# Designing an antibody Fv against a NifB/NifX family protein

The target is a NifB/NifX family molybdenum-iron cluster-binding protein from Parasutterella.

Target sequence: MRIAIPYEDGVVCQHFGKAPQFKIFDVQPQGVVESVVIDSEASGHEALAEFLAAQGVQAVICGGIGQGALVSLAQSGIDVLPGVTGNPDEVIEALIAGTLQPEGTGGCGCGCGGHHHEEHAGGCGCGCH

Starting Fv, with VH and VL each numbered sequentially: VH: EVQLVESGGGLVQPGGSLRLSCAASGFTSYDKFMSWVRQAPGKGLEWVSVIFLTEFINYADSVKGRFTISRHNSKNTLYLQMNSLRAEDTAVYYCARGPIILDVWGQGTTVTVSS VL: DIVMTQSPSFLSASVGDRVTITCRASQGSNILVAWYQQKPGKAPKLLIYANDYLHSGVPSRFSGSGSGTEFTLTISSLQPEDFATYYCQQDFVQNPWTFGQGTKLEIK

A model of the two together, with the target as the first chain:
């Protein structure tokens, strides 16, 4: 089973379509077999979905994801679990341990307040149109 | 063809137990989020539980502590163990594929909790 | 939990009518909804996901729209096979991914 998490600077990137990297986990029922961080080679949500499908990814665990990206992943047969924050390694460990809770208060809300001023460190913020 | 078939419904007394099964065919359910959704007679749909792998499990508050979702990967089968059943658990129980987009549904199995 | 409120709960219409059903989330922003159709004695079937994307095989007379906390399902020209109960579901922001109470559409 391959699971991708959008990744930037050691944390779940809160905007799937802007993620510079993905951490891909090869997961078995008893634990992580291996993991790798790969650069995103595509831009746009259709290209990213196709790229992840080509990597054998079957599920995405993310903070936030836009409508277009969700559609593209669904059309590629990739399940999406949104509303997750934190360190990707810890997220997968919680998933395996059965303690992961999707905290639906919006890891990526389109609230443009103070979040806009702090986004430059992560580069993966909520996309306000 | 992608298909889900529920079974195991029936009549049970309050406080009793029942185990529902959902057999999947045409896809490998192990690598998908799978859900249970129920519908009381004449009422709307209520999400009950979701599973991914054998470890990711979440429940609606109304069933937490009484219901247990599980799966048997080699049988491609999803289970819902229902304990301490109450009259308000009377419903048609559907299994469905997905966490947030439920694109495949089974036909449902009926659970009646009555004295 | 996010409560999804549909209006109307009941609708009577004639073949050929344009029908609009609304769904309102009690809270949240950037919500995505799915719409389901259920005929009596049958399982629900997915119509629309991610607010306005038609599921494969769904007739083009069905459409979705909306953003923020208000969402609509529209049937542009009602057909006899469209008499059913319709449910929205918020399926993105917060688990549990709750359903609206349903809108029953009957022939006038």
């Amino acid at each position: 089973m391959r699971i991708a998490i959008p990744y930037e600077d050691g944390v779940v990137c809160q905007h799937f379509g802007k993620a510079p990297q993905f951490k891909i986990f090869d997961v078995q029922p008893q634990g992580v077999v291996e993991s790798v961080v790969i650069d995103s080679e595509a831009s746009g949500h259709e290209a990213l979905a196709e790229f992840l499908a080509a990597q054998g990814v079957q599920a995405v665990i993310c903070g936030g994801i836009g409508q277009g990206a969700l559609v593209s992943l669904a059309q590629s047969g990739i399940d999406v679990l949104p509303g997750v924050t934190g360190n990707p390694d810890e997220v997968i460990e919680a998933l395996i341990a059965g303690t992961l809770q999707p905290e639906g208060t919006g890891g990526c809300g389109c609230g443009c307040g103070g979040h806009h001023h702090e986004e430059h460190a992560g580069g993966c913020g909520c996309g306000c149109h | 063809e992608v298909q889900l078939v529920e079974s195991g419904g029936g009549l049970v007394q309050p406080g009793g137990s029942l185990r529902l099964s959902c057999a999947a065919s045409g896809f490998t359910s192990y690598d998908k989020f799978m859900s249970w959704v129920r519908q009381a007679p004449g009422k709307g749909l209520e999400w009950v539980s979701v599973i991914f792998l054998t470890e990711f499990i979440n429940y609606a508050d109304s069933v937490k502590g009484r219901f247990t979702i599980s799966r048997h990967n080699s049988k491609n089968t999803l289970y819902l163990q229902m304990n301490s059943l109450r009259a308000e658990d009377t419903a048609v129980y559907y299994c469905a594929r997905g966490p947030i987009i439920l694109d495949v549904w089974g036909q449902g199995t009926t659970v009646t909790v009555s004295s | 939990d996010i409560v999804m409120t549909q209006s109307p709960s009941f609708l009577s219409a004639s073949v050929g009518d344009r029908v609009t059903i609304t769904c309102r989330a009690s809270q949240g922003s950037n919500i995505l909804v799915a719409w389901y159709q259920q005929k009596p004695g049958k399982a629900p079937k997915l119509l629309i996901y991610a607010n306005d994307y038609l599921h494969s095989g769904v007739p083009s007379r069905f459409s979705g729209s909306g953003s923020g906390t208000e969402f609509t399902l529209t049937i542009s020209s009602l057909q006899p096979e469209d008499f059913a109960t319709y449910y929205c579901q918020q399926d993105f922001v917060q688990n549990p991914w709750t359903f609206g109470q349903g809108t029953k559409l009957e022939i006038k």

All structures and outcomes here come from computation, and none has been measured.

## 1. VL V93T

VL V93T, in CDR-L3, ranks about the same as the starting design. The valine has no steady contact with the target, and the similarly sized threonine only grazes target G104. Elsewhere, VH I100 loses its contact with target L70. A hydroxyl this far toward the edge of the interface seems to have little to work with, so the starting Fv remains the working design.

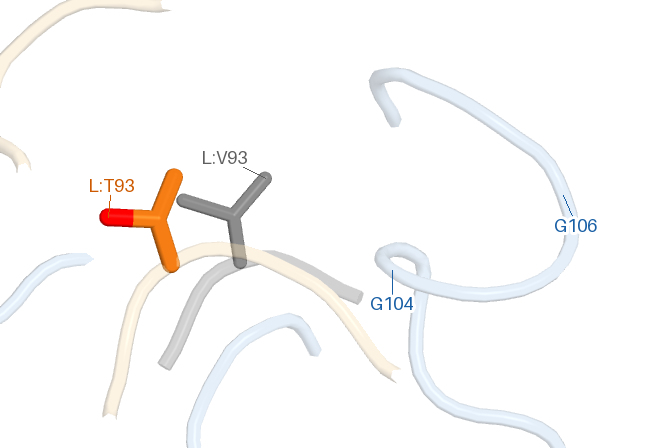
VL V93T near target G104 and G106, with the old side chain in gray, the new one in orange and target residues in blue. Only one of the repeated predictions is pictured each time, with dashes for its possible hydrogen bonds; some don't hold up in repeat predictions, and the text doesn't count them.

## 2. VH D31E

With VH D31E in CDR-H1, predicted binding is essentially unchanged. The aspartate rests against target M1 and Q58 and hydrogen-bonds to Q58. Glutamate carries the same charge one carbon farther out and keeps only the M1 contact, while neighboring VH Y30 loses target P29. These losses go unpenalized, suggesting that the Q58 bond contributes little. D31 stays.

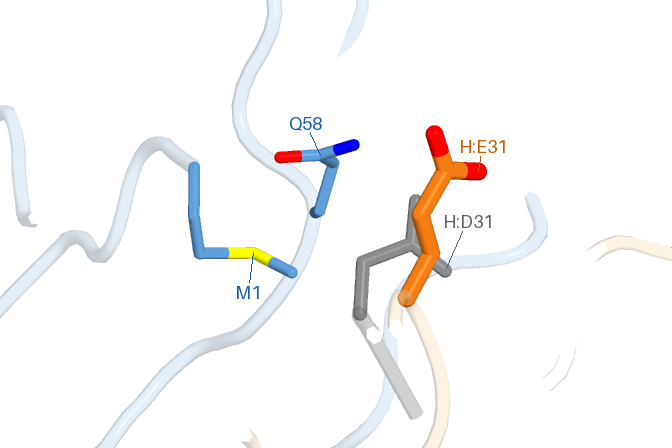
VH D31E beside target M1 and Q58.

## 3. VH T54F/E55R/I100M and VL I31F

The combination of VH T54F/E55R/I100M and VL I31F is predicted to bind more tightly. The clearest change is in CDR-H2, where VH T54 only brushed target P29. The phenylalanine reaches target V27, Q28, P29 and I96, a largely nonpolar patch that suits a broad ring. Next door, VH E55 lay against target I96, whereas the arginine lies against G98. In CDR-H3, VH M100 keeps the isoleucine's contact with target L70 but not with P82. VL position 31 makes no steady contact with either side chain.

The Fv also shifts on the target. VH F33 gains target V80 and VL V93 gains P82, while VH D31 no longer rests against Q58 and VH F52 leaves I3 and L95. The new ring is a plausible source of the gain, but this variant cannot apportion the credit. All four substitutions enter the working design.

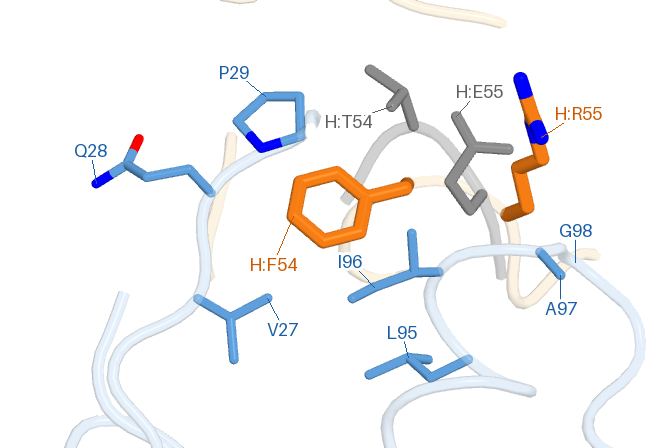
VH T54F/E55R with target V27, Q28, P29, L95, I96, A97 and G98.

## 4. VH F56L

VH F56L, in CDR-H2, is a predicted loss. The phenylalanine covers target L81 and P102, but the shorter leucine makes only a glancing contact with G98. The pose moves, separating VH F33 from target V80 and VL V93 from P82. With the rest of the loop as it stands, leucine apparently finds no substitute for the surface the ring covered. The working design keeps F56.

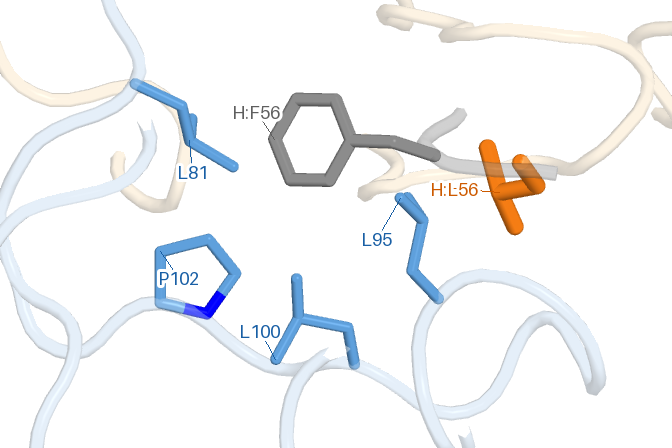
VH F56L with target L81, L95, L100 and P102.

## 5. VH F54R and VL Q27S/G28R/A50N

This variant, VH F54R with VL Q27S/G28R/A50N, ranks far worse, and the Fv can no longer be placed reliably on the target. Before the change, VH F54 covered target V27, Q28, P29 and I96, and the backbone of VL A50 hydrogen-bonded to target Q67. VL Q27 and G28 had no steady contacts. A charged arginine is probably a poor match for the nonpolar patch, although the VL substitutions may share responsibility. None is kept.

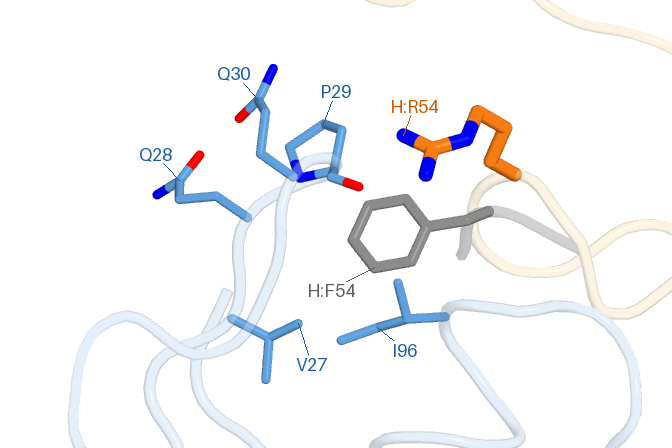
VH F54R with target V27, Q28, P29, Q30 and I96, the variant overlaid on the earlier design's pose.

## 6. VH F52Y

VH F52Y is predicted to boost binding. This CDR-H2 phenylalanine touched target M1 and A59, and the tyrosine lies against L81 instead. Its neighbors extend their reach: VH F54 adds target M1 and L95, and VH F56 adds L95, although VL V93 loses P82. No hydrogen bond to the target appears for the new hydroxyl, so the benefit may come from a better seating of the whole loop on the hydrophobic surface. Y52 joins the working design.

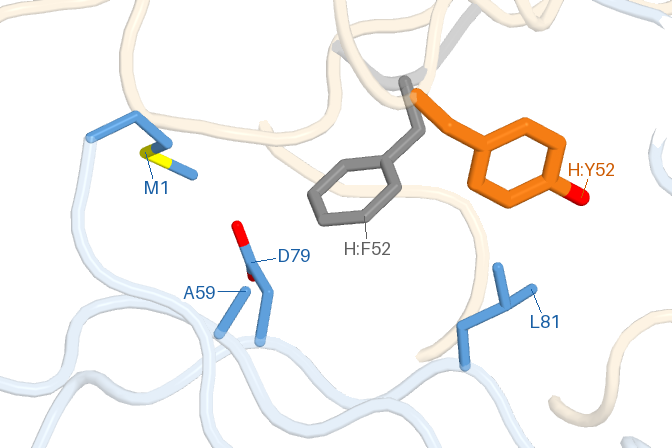
VH F52Y with target M1, A59, D79 and L81.

## 7. VH K32F

VH K32F, in CDR-H1, brings a large predicted loss and leaves no dependable model of the complex. The lysine donates a hydrogen bond to the backbone of target G77 and sits near the acidic D79. Phenylalanine offers neither a side-chain donor nor a positive charge, which likely explains why this polar spot does not accept it. K32 is retained.

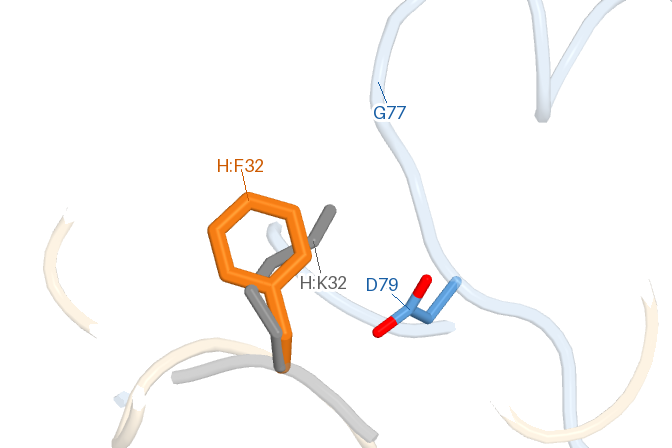
VH K32F beside target G77 and D79.

## 8. VH F56L

Made in the design that now carries VH Y52, VH F56L is expected to give a stronger binder. The phenylalanine touched target L81, L95, L100 and P102. Leucine gives up L81 and P102 but settles against L95, G98 and L100, where a branched aliphatic side chain suits the target's own leucines. VL F92 also gains target G107.

The same substitution ranked worse in variant 4, and the two backgrounds differ only at VH position 52. A reasonable inference is that once Y52 covers target L81, position 56 no longer needs a ring to reach it. L56 is carried forward.

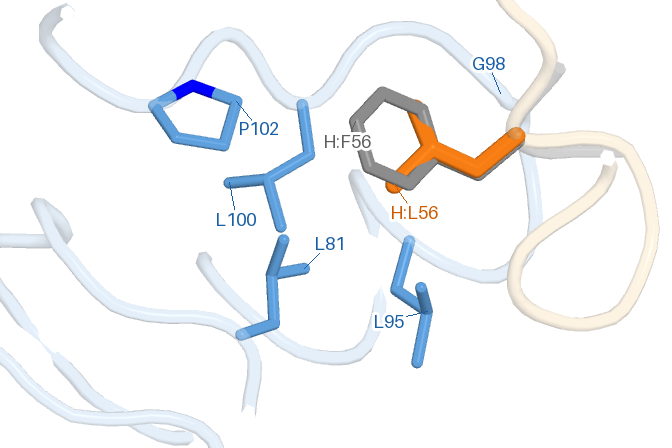
VH F56L with target L81, L95, G98, L100 and P102.

## 9. VL V93T

In the updated working design, VL V93T makes no appreciable difference to predicted binding. The valine skims target G104, T105 and G106, and the threonine has no steady contact. As in variant 1, the position seems too loosely engaged with this glycine-rich loop for the exchange to matter. V93 stays.

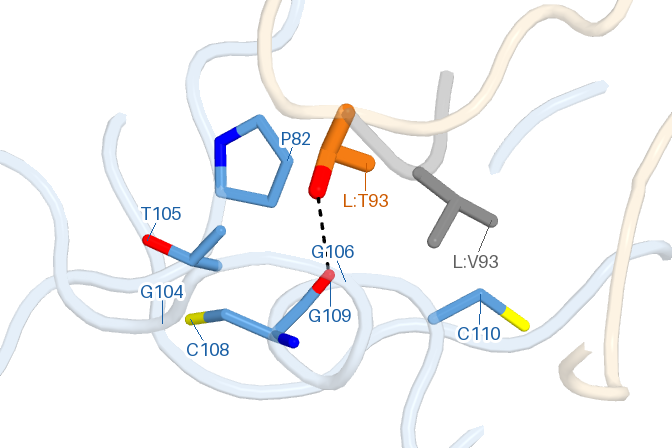
VL V93T near target P82, G104, T105, G106, C108, G109 and C110.

## 10. VL L32Y

VL L32Y, in CDR-L1, ranks level with the working design. Leucine touches only target Q67, while tyrosine lies against Q67 and L70 and hydrogen-bonds to the backbone of I65 and Q67. CDR-L3 rearranges as well. VL F92 trades target I65 and G107 for G104, VL V93 reaches P102, and VL Q94 bonds to the P102 backbone. The losses at F92 may offset the additions, but the contacts alone do not explain why a richer interface ranks no higher. L32 remains.

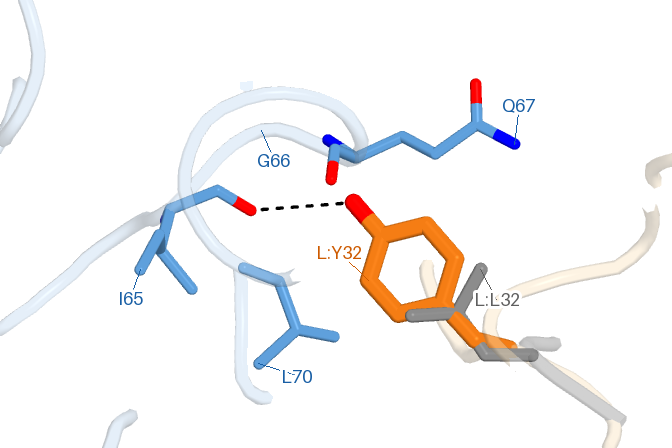
VL L32Y with target I65, G66, Q67 and L70.

## 11. VH R55G/L56Y and VL H55E/N95P

Together, VH R55G/L56Y and VL H55E/N95P are predicted to bind much more weakly. VH R55 had been hydrogen-bonding to the backbone of target I96, and glycine leaves that position without steady contact. VH Y56 touches target L81, L95, L100 and P102, returning to the footprint of the phenylalanine that leucine outranked. Neither VL position engages the target before or after, though VL Q94 gains a bond to the target P82 backbone and a contact with G104.

The missing arginine and the restored ring could both contribute, as could a change in CDR-L3 shape from the proline. The whole set is dropped.

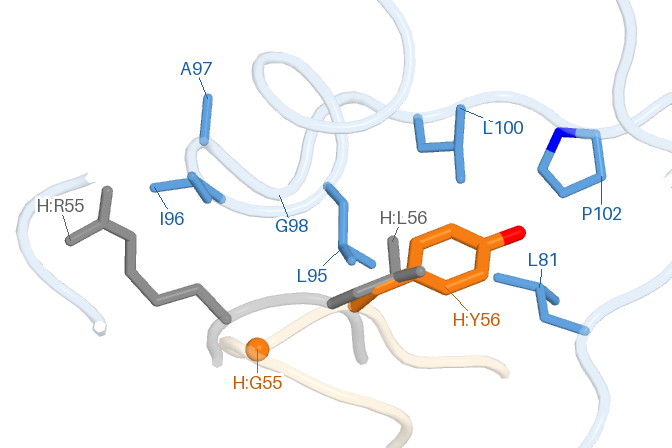
VH R55G/L56Y with target L81, L95, I96, A97, G98, L100 and P102.

## 12. VH R55L

On its own, VH R55L is predicted to diminish binding. The arginine's hydrogen bond to the target I96 backbone gives way to a nonpolar contact between leucine and target A97, and VL F92 loses G107. Target I96 lies at the end of a helix, where backbone carbonyls are often free to accept hydrogen bonds. A long donor therefore seems to suit this spot better than a hydrophobic side chain. R55 is kept.

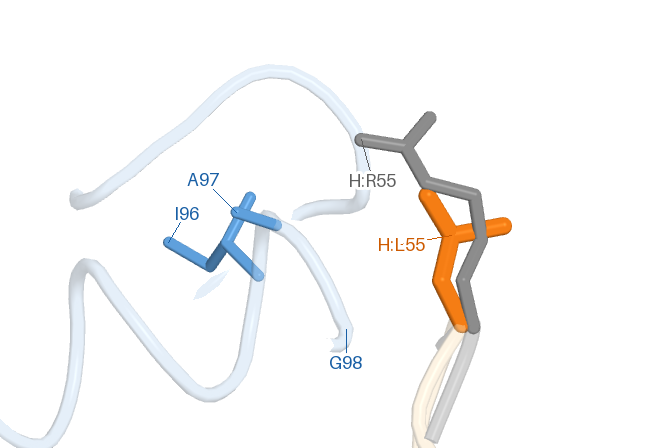
VH R55L beside target I96, A97 and G98.

## 13. VL Y49R

The framework substitution VL Y49R ranks far worse, with no trustworthy binding pose. Tyrosine does two jobs on a target helix, resting against V71 and hydrogen-bonding to Q75. Arginine can donate hydrogen bonds, but its flexible, charged side chain probably cannot replace the ring against the valine. The working design retains Y49.

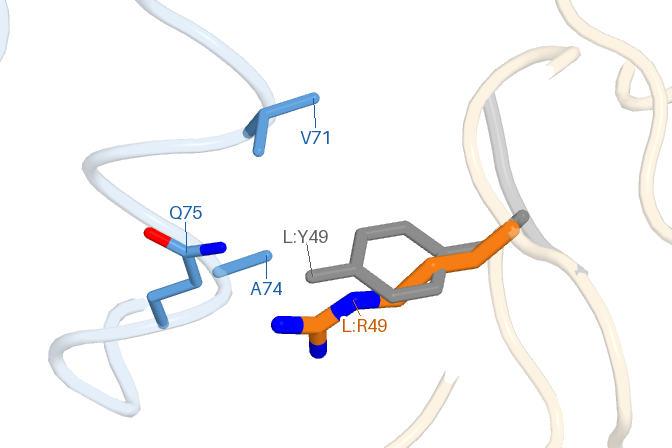
VL Y49R with target V71, A74 and Q75, the variant overlaid on the earlier design's pose.

## 14. VH F54G

VH F54G is expected to be a much weaker binder. The phenylalanine spans target M1, V27, Q28, P29, L95 and I96, and glycine holds none of them. The Fv shifts, with VH Y52 moving from target L81 to M1, I3 and L95. VH D31 loses its bond to target Q58, and VH F33 loses V80. Because only one residue changes, this is good evidence that the ring anchors the modelled interface, although glycine may also loosen the loop. F54 stays.

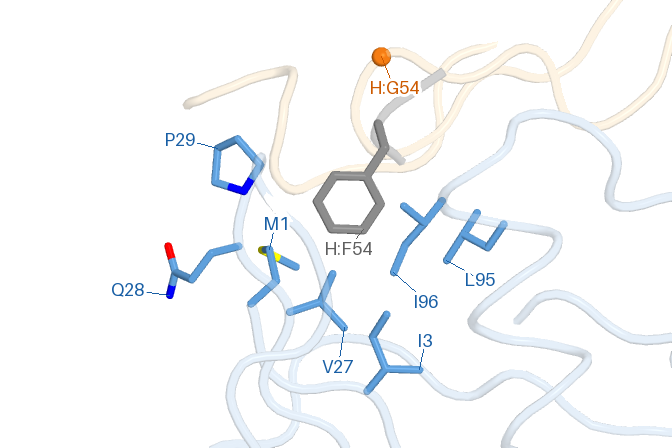
VH F54G with target M1, I3, V27, Q28, P29, L95 and I96.

## 15. VH L53F/F54N/R55G and VL D52N

VH L53F/F54N/R55G with VL D52N is a large predicted loss, and the model settles on no convincing complex. The substitutions replace VH L53, which fits against target M1, I3 and L95, along with the F54 ring and the R55 donor to the target I96 backbone. They also neutralize VL D52, which hydrogen-bonds to target Q67. Variants 12 and 14 suggest that losing R55 and F54 could be enough, so little can be concluded about the other two changes. None is adopted.

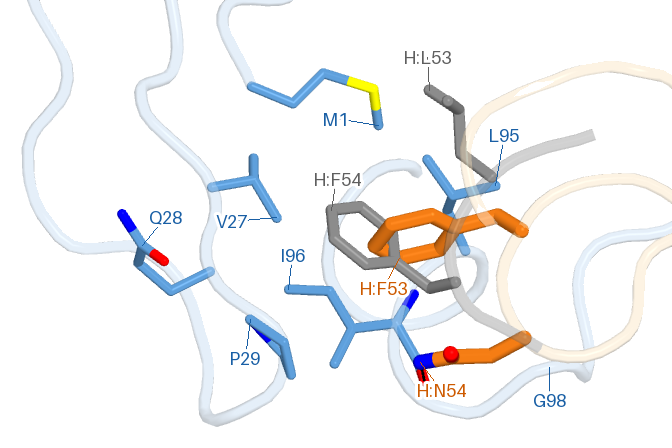
VH L53F/F54N with target M1, V27, Q28, P29, L95, I96 and G98.

## 16. VH F33N

VH F33N, in CDR-H1, is predicted to diminish binding sharply. The phenylalanine lies along target strand residues D79, V80 and L81, and its backbone hydrogen-bonds to D79. Asparagine still bonds to D79 but provides none of that packing. CDR-H2 readjusts: VH Y52 loses target L81, VH L53 moves from M1 and I3 to L81, and VH R55 gains a bond to the P29 backbone and a contact with I96. Polar bonds evidently do not make up for the ring's coverage of the strand, and F33 is kept.

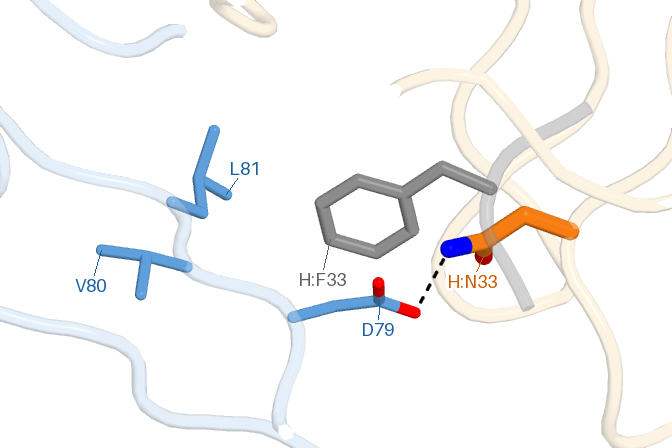
VH F33N with target D79, V80 and L81.

## 17. VH Y52R/L56V and VL Y49F/D52F

The variant combining VH Y52R/L56V and VL Y49F/D52F ranks much worse. VH R52 only skims target V80 and L81, where tyrosine sat against L81, and VH V56 touches L81 in place of L95, G98 and L100. VL F49 loses the tyrosine's V71 contact and Q75 bond, merely brushing target A74 and Q75. VL F52 gives up the aspartate's bond to target Q67 and finds no steady partner.

In the shifted pose, VH Y30 gains target P29 and VH L53 gains I61 and L81, but CDR-H1 loses its hydrogen bonds to target Q58, G77 and D79. The disruption spans both chains and cannot be assigned to one substitution. The working design is unchanged.

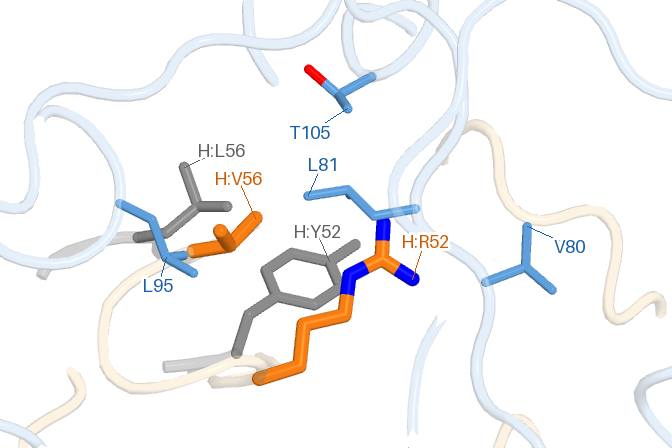
VH Y52R/L56V with target V80, L81, L95 and T105, the old binder overlaid on the new pose.

## The best design

The best design is variant 8, which carries VH F52Y/T54F/E55R/F56L/I100M and VL I31F. It ranks far better than the starting Fv, and its interface is predicted with confidence.

Final sequence: VH: EVQLVESGGGLVQPGGSLRLSCAASGFTSYDKFMSWVRQAPGKGLEWVSVIYLFRLINYADSVKGRFTISRHNSKNTLYLQMNSLRAEDTAVYYCARGPMILDVWGQGTTVTVSS VL: DIVMTQSPSFLSASVGDRVTITCRASQGSNFLVAWYQQKPGKAPKLLIYANDYLHSGVPSRFSGSGSGTEFTLTISSLQPEDFATYYCQQDFVQNPWTFGQGTKLEIK

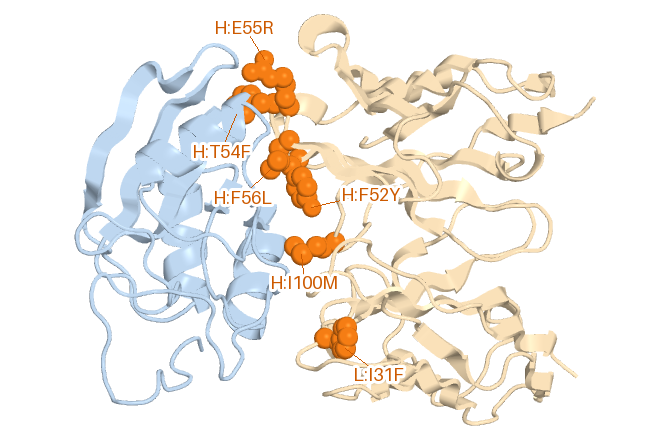
The whole final complex, with the target in pale blue, the binder in pale orange and side chains that differ from the start as orange spheres.

## What the predictions favor

The predictions favor a largely hydrophobic CDR-H2 over the target surface formed by M1, I3, V27, P29, L81, L95, I96 and L100. VH position 54 needs a large nonpolar side chain such as phenylalanine, with L53 filling in beside it. Tyrosine at VH 52 covers target L81, and leucine at VH 56 is preferred in its presence, so these two are best chosen together. VH 55 favors a long donor such as arginine for the target I96 backbone.

In CDR-H1, the target strand from D79 to L81 calls for the ring of VH F33. VH K32 supplies a donor for the target G77 backbone and, in the final model, a salt bridge to D79. On the target helix, VL Y49 pairs a ring for V71 with a hydrogen bond to Q75. VL A50, D52 and Y53 around target Q67, and VL F92 against I65, L70 and P82, complete the light chain's main contacts, though none was changed alone.

The substitutions tried at VH 31, VL 32 and VL 93 make little predicted difference. The changes to avoid are those that trade the rings at VH 33, VH 54 or VL 49 for small or charged residues, or the donors at VH 32 and 55 for nonpolar ones.